# Fitting a nanobody to a Streptomyces CBM2 domain-containing protein

How does a binder grip a surface where greasy side chains, polar groups and exposed backbone lie side by side? It has to cover the first while replacing the hydrogen bonds that the others would make with water. That is the problem posed by this site, a patch of strands and loops on a CBM2 domain-containing protein from Streptomyces.

Target sequence: MFHDKTQGSGPVNVRTWYEKSSGGTISAKLGFNYAGTTTWGSTFSQASGTTKSASWDRNWPSDCYSTIGMLSVTGQGTFQTPSGTC

Starting nanobody: DVQLVESGGGLVQPGGSLRLSCAASGRTSSTYVMGWFRQAPGKEREFIGAIHWSKGAAYYAVSEKGRFTISRDNSKNTLYLQMNSLRPEDTAVYYCAADKVRRVPFFSDEYDYWGQGTLVTVSS

Predicted complex (target, then binder):
Amino acid sequence: MFHDKTQGSGPVNVRTWYEKSSGGTISAKLGFNYAGTTTWGSTFSQASGTTKSASWDRNWPSDCYSTIGMLSVTGQGTFQTPSGTC
Amino acid sequence: DVQLVESGGGLVQPGGSLRLSCAASGRTSSTYVMGWFRQAPGKEREFIGAIHWSKGAAYYAVSEKGRFTISRDNSKNTLYLQMNSLRPEDTAVYYCAADKVRRVPFFSDEYDYWGQGTLVTVSS
């Protein structure tokens, strides 16, 4: 799973995506955590050989609070990336 | 082919700590991901966490973050799992897994290489 946070002079863009190269189909959703608050995208079905992604724009202050990419899999739990920072 | 050998399992009291090791050998230069799973009797194999080998970035199941820490020693081709605050429900066979992909999979059916496992028993 991958996560990044890109900030220039405009809104902060936060992305989370999962590349699934093998294994059985999952029902999942992608998200991120910022300052203790988790934001989720829509639930999707993901077969092997596909990539699912989600992104968000945020107008956060000029701070460097970290974000954590997240994947929630129905029946299997939640997984997280290392934090993304400035 | 990559060969994986776990060690460090054993009997430990509740609240105790244990460090597992997984030594990798063979064609390790093409291994990009190593991780830890566990399987308790009657349960499915459960992801604990994994590390992207070249970047050193660790990924965790949310339920295990805070008690378990994954680390690596590049010079020894060895993956570690530090387990703290152990509970009886942590009793399981712990498996080391590896893959040649440049991303971190979270599911056991996405990993190609497996060790034989090491038993951890947490008993009061």

All structures and outcomes here are computed predictions, with no experiment behind them. Residues are numbered sequentially along each chain, without an antibody numbering scheme. Every mutation is in the nanobody, whose binding loops are CDR1, CDR2 and CDR3. Each mutant is made from, and compared with, the best design so far, called the incumbent.

## CDR3 and the surface around target Tyr18

Q: What happens when Arg103Ser, Phe106Ile and Asp109Trp come together? Arg103 hydrogen-bonds to target Glu19 and Ser21, Phe106 rests against target Met1, Tyr18, Leu71 and Phe79, and Asp109 bonds to the backbone of target Gly24.

A: Predicted affinity is lower, and the starting design stays. The mutant has no reliable modelled position. Two polar contacts and an aromatic ring are disturbed at once, so the blame cannot be divided.

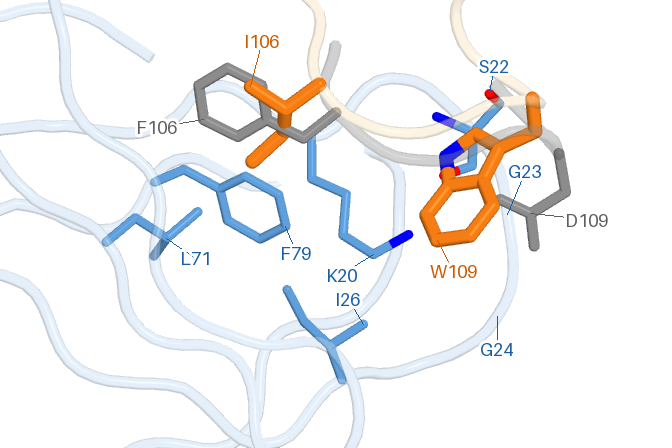
Asp109Trp and Phe106Ile, with old side chains in gray, new ones in orange, and target residues including Gly23, Gly24, Leu71 and Phe79 in blue. Throughout, dashed lines are the polar contacts of just the one model drawn; the text goes by what most predictions agree on, which may be fewer bonds.

Q: Phe107 touches target Tyr18, Ile26, Val73, Gln76 and Phe79. What does adding a hydroxyl through Phe107Tyr do?

A: The mutant comes out far behind in the prediction, with no dependable placement. The hydroxyl probably crowds this largely nonpolar patch or is buried without a partner.

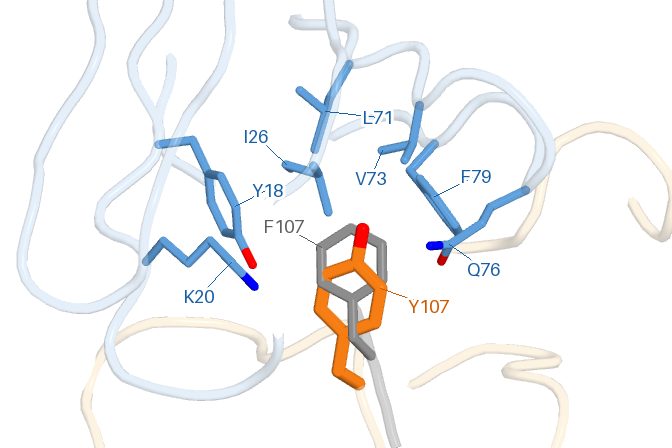
Phe107Tyr among target Tyr18, Ile26, Val73, Gln76 and Phe79.

Q: How about Thr31Ile, Tyr59Trp and Phe107Leu? Thr31 in CDR1 has no lasting target contact, Tyr59 in CDR2 lies against target Thr81 and Pro82, and Phe107 occupies the patch just described.

A: The calculation favors this mutant, which becomes the incumbent with all three mutations. Ile31 still makes no steady contact. Trp59 adds packing with target Phe2 and a hydrogen bond to the target's Met1 backbone, while Leu107 touches just target Ile26 and Gln76. Binder Arg103 trades target Phe2 and Glu19 for a bond to Ser22. Leucine may fit its patch more comfortably, but no single mutation can take the credit.

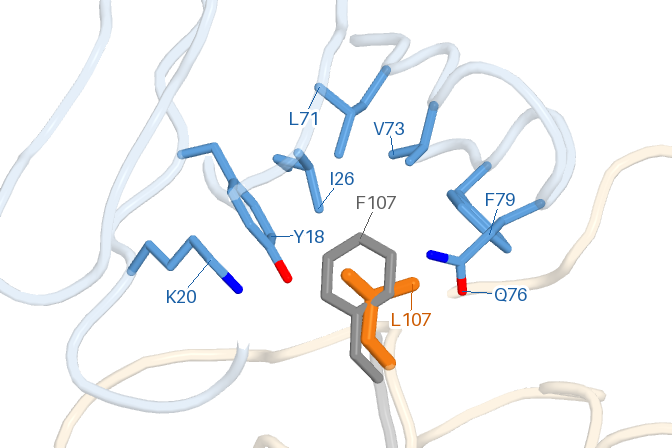
Phe107Leu beside target Tyr18, Ile26, Gln76 and Phe79.

Q: What follows from Arg102Lys, Arg103Gln and Glu110Trp? Arg102 grazes target Phe2 and Glu19, and Arg103 bonds to target Ser21 and Ser22. Glu110 hydrogen-bonds to target Tyr18 and forms a salt bridge with target Lys20.

A: Predicted affinity is much lower, and no clear complex emerges. Losing the charged hydrogen-bonding groups at 103 and 110 is a plausible cause.

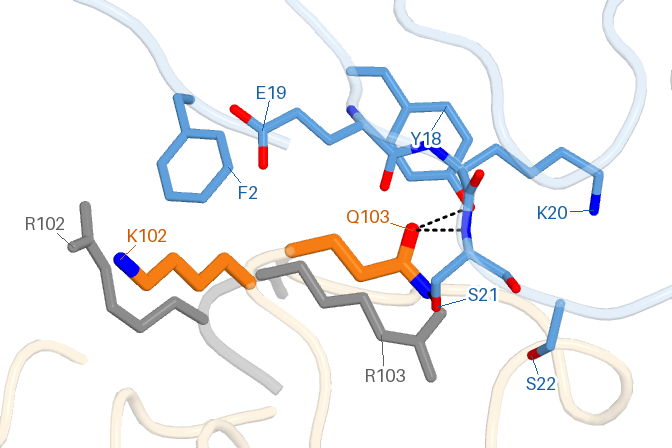
Arg103Gln and Arg102Lys near target Phe2, Glu19, Ser21 and Ser22.

## The target's N-terminus and its neighbors

Q: Val104 in CDR3 makes a backbone-to-backbone hydrogen bond with target Met1 and leans on target Phe2. How does Val104Ile, one carbon larger, fare?

A: It comes out ahead in the prediction and is carried forward. Ile104 keeps both contacts, and binder Arg103 regains packing with target Glu19. The extra carbon may fill space a little better, though the unchanged contacts at 104 do not explain the gain.

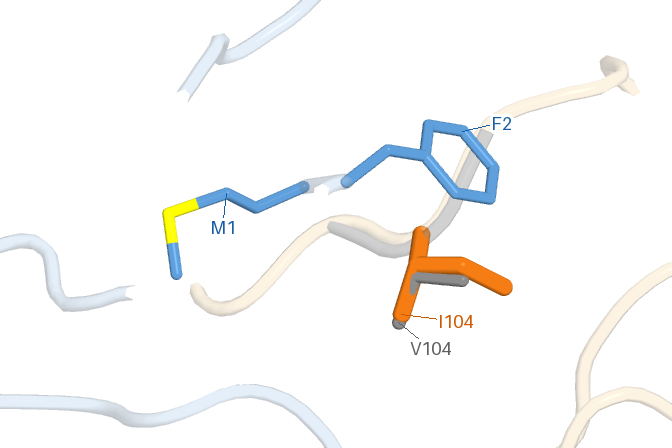
Val104Ile next to target Met1 and Phe2.

Q: Trp59 bonds to the backbone of target Met1 and touches target Phe2, Thr81 and Pro82. What does Trp59Tyr, a return to the starting residue, do?

A: Predicted affinity is higher, making this the incumbent. Tyr59 touches only target Thr81 and Pro82, and binder Ile104 loses its contact with target Phe2. Perhaps the smaller ring is easier to accommodate, but the contacts alone give no reason. Tryptophan now seems an unlikely source of the earlier triple mutant's gain.

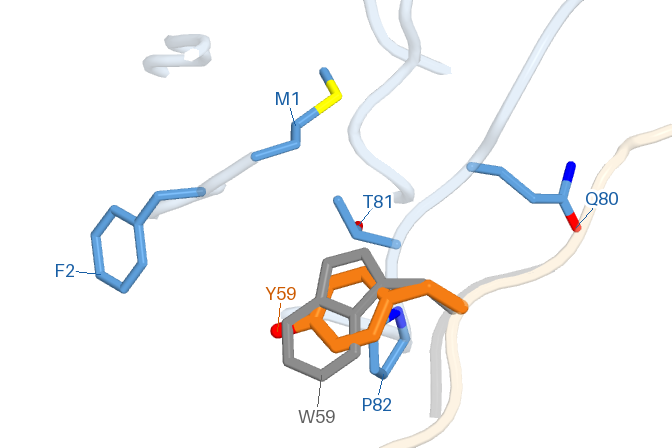
Trp59Tyr with target Met1, Phe2, Thr81 and Pro82.

Q: Ile104 now holds only its backbone bond to target Met1. What is the effect of Ile104Trp?

A: The calculation strongly disfavors it and cannot place the nanobody with confidence. Valine and isoleucine both fit here, so the bulky indole may push the two backbones apart.

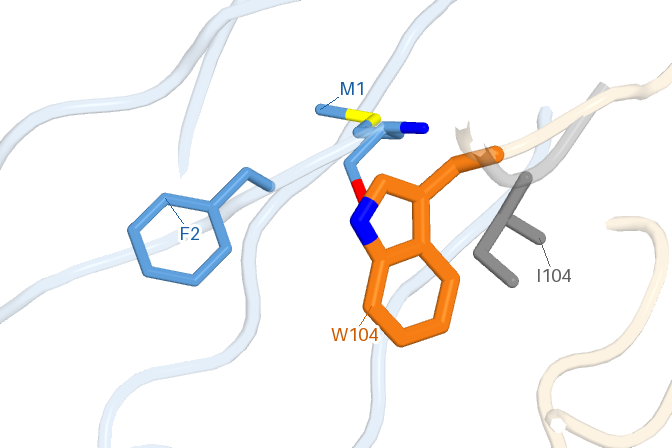
Ile104Trp, laid onto the incumbent's pose, beside target Met1 and Phe2.

## CDR3 along the target's loop and strands

Q: How does the combination of Arg102Lys, Asp109Gly and Glu110Gly compare? Arg102 brushes target Glu19, Asp109 contacts target Gly23 and Gly24, and Glu110 pairs with target Tyr18 and Lys20.

A: It falls far behind in the prediction, and its binding geometry is uncertain. The glycines remove both carboxylates and probably loosen the loop as well.

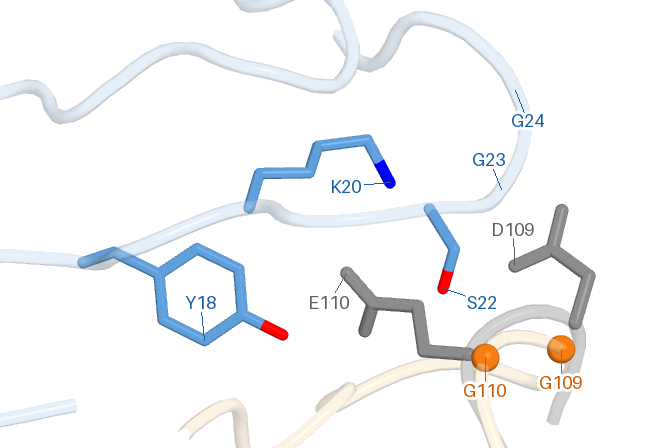
Glu110Gly and Asp109Gly, laid onto the incumbent's pose, near target Tyr18, Lys20, Gly23 and Gly24.

Q: What about Glu110Trp alone, at the residue that links target Tyr18 and Lys20?

A: Predicted affinity is much lower, with no trustworthy pose. Position 110 is isolated this time. Tryptophan can neither pair with lysine's charge as glutamate does nor accept the same hydrogen bond, and its bulk may add to the cost.

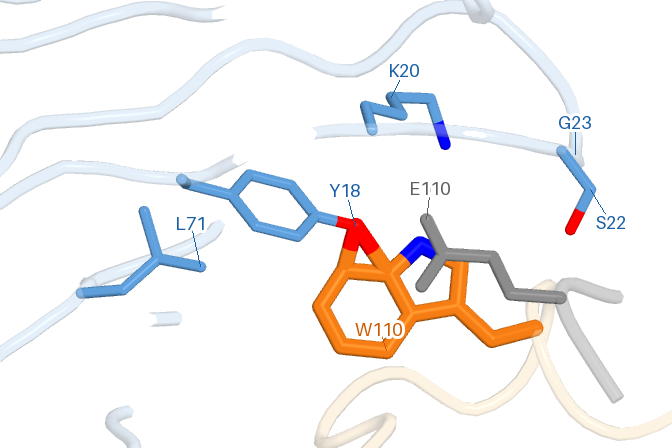
Glu110Trp beside target Tyr18, Lys20 and Leu71.

Q: Leu107 sits against target Ile26, Gln76 and Phe79 in the incumbent. Where does Leu107His rank?

A: It is heavily disfavored by the calculation, which yields no settled complex. Like tyrosine before it, histidine brings polar atoms to a spot that appears to prefer plain hydrocarbon.

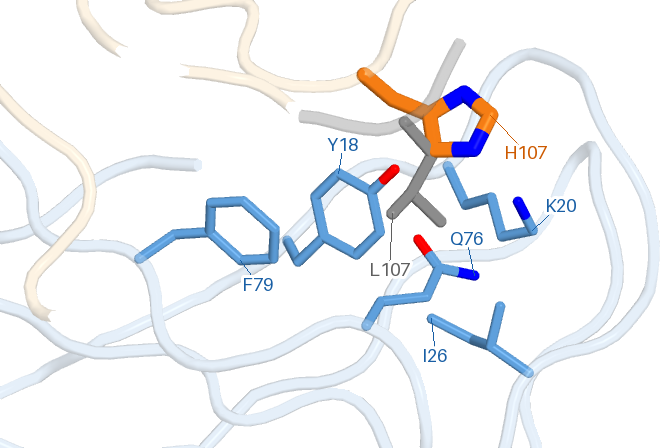
Leu107His among target Ile26, Gln76 and Phe79.

Q: What do Val101Ile, Pro105Gly and Phe106Arg do together? Val101 and Pro105 just reach target Ser21 and Tyr18, respectively, while Phe106 nestles among target Met1, Tyr18, Leu71 and Phe79.

A: The prediction puts this mutant far behind and leaves its position unresolved. A charge in that hydrophobic hollow is a likely cause, although glycine may also make the loop too flexible.

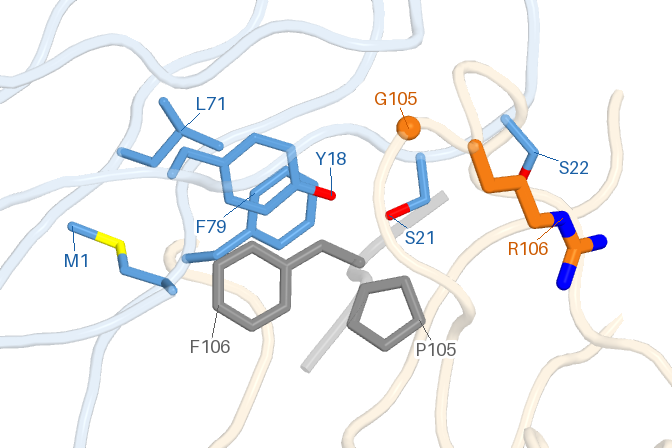
Phe106Arg and Pro105Gly, laid onto the incumbent's pose, with target Met1, Tyr18, Leu71 and Phe79.

Q: And Arg103Lys, Phe106Tyr and Glu110Leu? Arg103 bonds to target Ser21 and Ser22, Phe106 fills the hollow, and Glu110 engages target Tyr18 and Lys20.

A: Predicted affinity is far lower, and the new contacts cannot be read reliably. Each mutation could contribute: lysine offers less hydrogen-bonding reach than arginine, tyrosine adds a hydroxyl among greasy neighbors, and leucine cannot form a salt bridge.

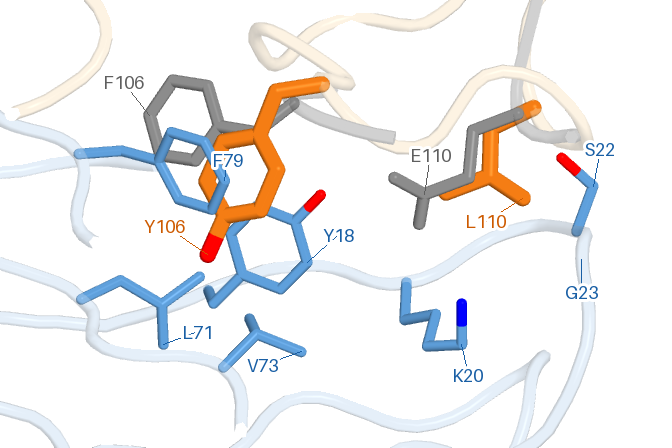
Phe106Tyr and Glu110Leu, laid onto the incumbent's pose, near target Tyr18, Lys20, Leu71 and Phe79.

Q: Phe106Leu swaps one hydrophobic side chain for another against target Met1, Tyr18, Leu71 and Phe79. What results?

A: The calculation strongly disfavors it. Leu106 keeps the bond from its backbone to target Tyr18 and most of the packing, but no longer reaches target Leu71. The hollow seems to need the length and flat face of a phenyl ring.

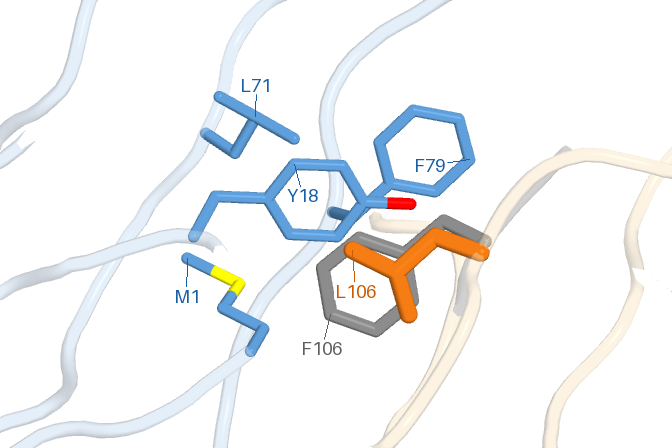
Phe106Leu among target Met1, Tyr18, Leu71 and Phe79.

Q: What comes of Phe106Trp, Leu107Arg and Asp109Tyr? Phe106 and Leu107 both contact target Phe79, and Asp109 bonds to the backbone of target Gly24.

A: This mutant comes out far behind in the prediction, without a convincing pose. An oversized ring at 106, a charge at 107 and the lost carboxylate at 109 are all possible reasons.

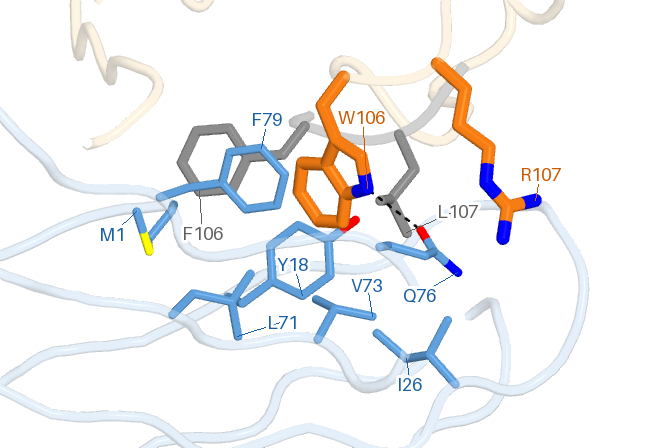
Phe106Trp and Leu107Arg with target Tyr18, Ile26, Leu71 and Phe79.

Q: Pro105 only skims target Tyr18. How does Pro105Leu fare?

A: Predicted affinity is much lower. Leu105 lightly touches target Ser21, and contacts shift elsewhere. Binder Arg103 loses its bonds to target Ser21 and Ser22 but gains a salt bridge with target Glu19. Binder Val62 leaves target Phe79, and binder Leu107 reaches target Val73. Proline's rigid ring probably shapes the loop, so a residue with little direct contact can still matter.

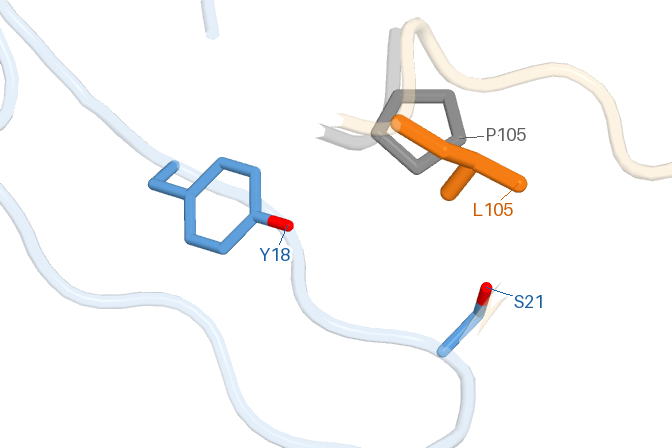
Pro105Leu near target Tyr18 and Ser21.

## CDR2 and CDR3 across the site

Q: What happens with Ala58Val, Tyr59Trp and Glu110Leu? Ala58 grazes target Thr81 and Pro82, Tyr59 rests on the same pair, and Glu110 holds target Tyr18 and Lys20.

A: The mutant is strongly disfavored by the calculation and has no well-defined placement. Earlier single mutations suggest costs at both 59 and 110, while the effect of Val58 is unknown.

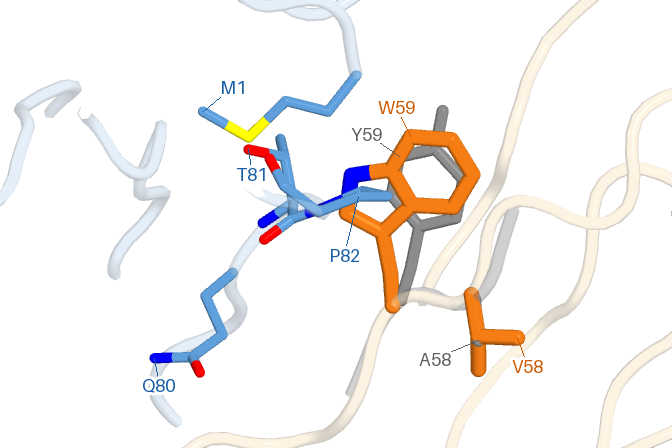
Tyr59Trp and Ala58Val, laid onto the incumbent's pose, beside target Thr81 and Pro82.

Q: Ile104 meets target Met1 through its backbone. What does Ile104Pro do?

A: It lands far behind in the prediction, with no credible complex. Proline lacks a backbone NH and restricts the chain's angles, either of which could disrupt that pairing.

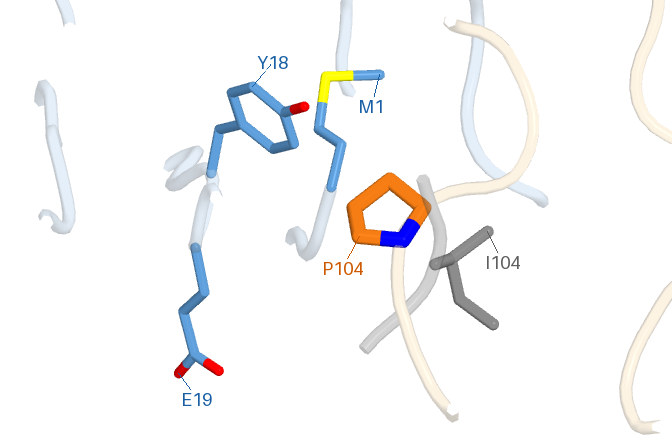
Ile104Pro with target Met1, Tyr18 and Glu19.

Q: How do Tyr59Arg, Leu107Lys and Asp109His perform? Tyr59 covers target Thr81 and Pro82, Leu107 touches target Ile26, Gln76 and Phe79, and Asp109 meets target Gly23 and Gly24.

A: Predicted affinity is far lower, and the docking is uncertain. Positive charges replace two packing residues while an acid disappears, plausibly weakening several parts of the interface.

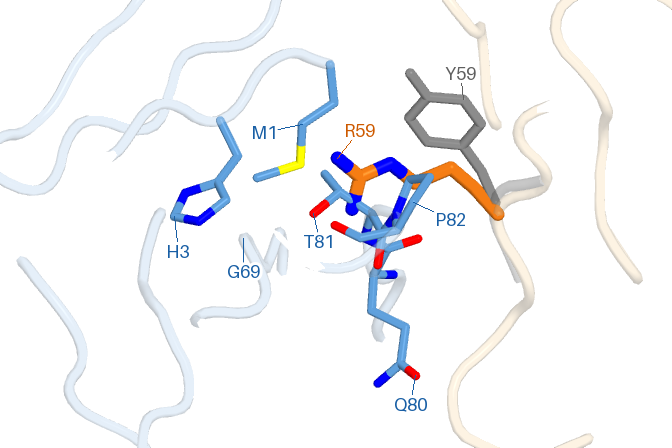
Tyr59Arg, laid onto the incumbent's pose, near target Met1, Gln80, Thr81 and Pro82.

Q: What about Val101Asp, Pro105Ala and Leu107Phe? Val101 and Pro105 make glancing contact with target Ser21 and Tyr18, respectively, and Leu107 lies on target Ile26, Gln76 and Phe79.

A: The calculation heavily disfavors the mutant and finds no secure pose. Phenylalanine at 107 is accommodated in the starting design, so suspicion falls more on the lost proline or the new charge, though neither is isolated.

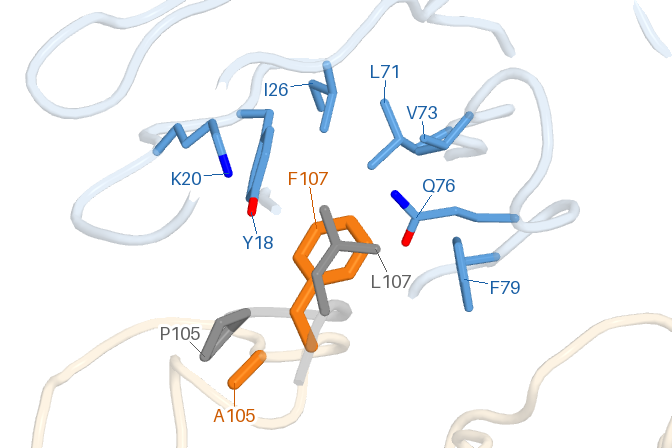
Leu107Phe and Pro105Ala with target Tyr18, Ile26, Gln76 and Phe79.

## The whole interface

The best design carries Thr31Ile, Val104Ile and Phe107Leu, with tyrosine back at 59. Its predicted affinity is much higher than the starting design's, and its interface is modelled with confidence.

Final nanobody: DVQLVESGGGLVQPGGSLRLSCAASGRTSSIYVMGWFRQAPGKEREFIGAIHWSKGAAYYAVSEKGRFTISRDNSKNTLYLQMNSLRPEDTAVYYCAADKVRRIPFLSDEYDYWGQGTLVTVSS

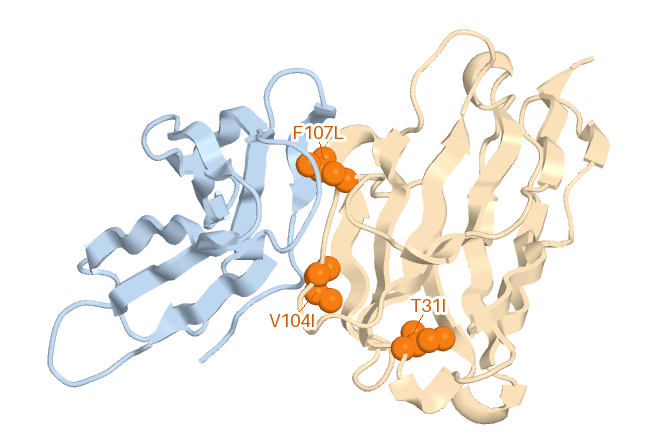
The final complex, with the target in pale blue, the binder in pale orange and side chains that differ from the start as orange spheres.

The predictions favor a closely fitted hydrophobic center in CDR3. Phenylalanine at binder position 106 reaches target Leu71, and a nonpolar residue at 107, leucine in the best design, covers target Ile26 and Phe79. Isoleucine is the favored choice among those tried at 104, whose backbone pairs with target Met1, and proline at 105 probably holds the loop in shape.

Around that center, they favor keeping binder Glu110 for target Tyr18 and Lys20. Binder Arg103 and Asp109 hydrogen-bond to the target's loop from Ser21 to Gly24, though they are changed only in combinations. At binder position 59, tyrosine is preferred to tryptophan. The framework also contributes contacts, untested by mutation: binder Tyr60 and Val62 pair with the backbone of target Gln80 and Thr78, while binder Phe47, Ala61 and Val62 surround target Phe79.

The calculations argue against polar or charged groups at 107, a smaller side chain at 106, tryptophan or proline at 104, and replacing Pro105 or Glu110. On this surface, they reward matching shape and polarity more than simply adding contacts.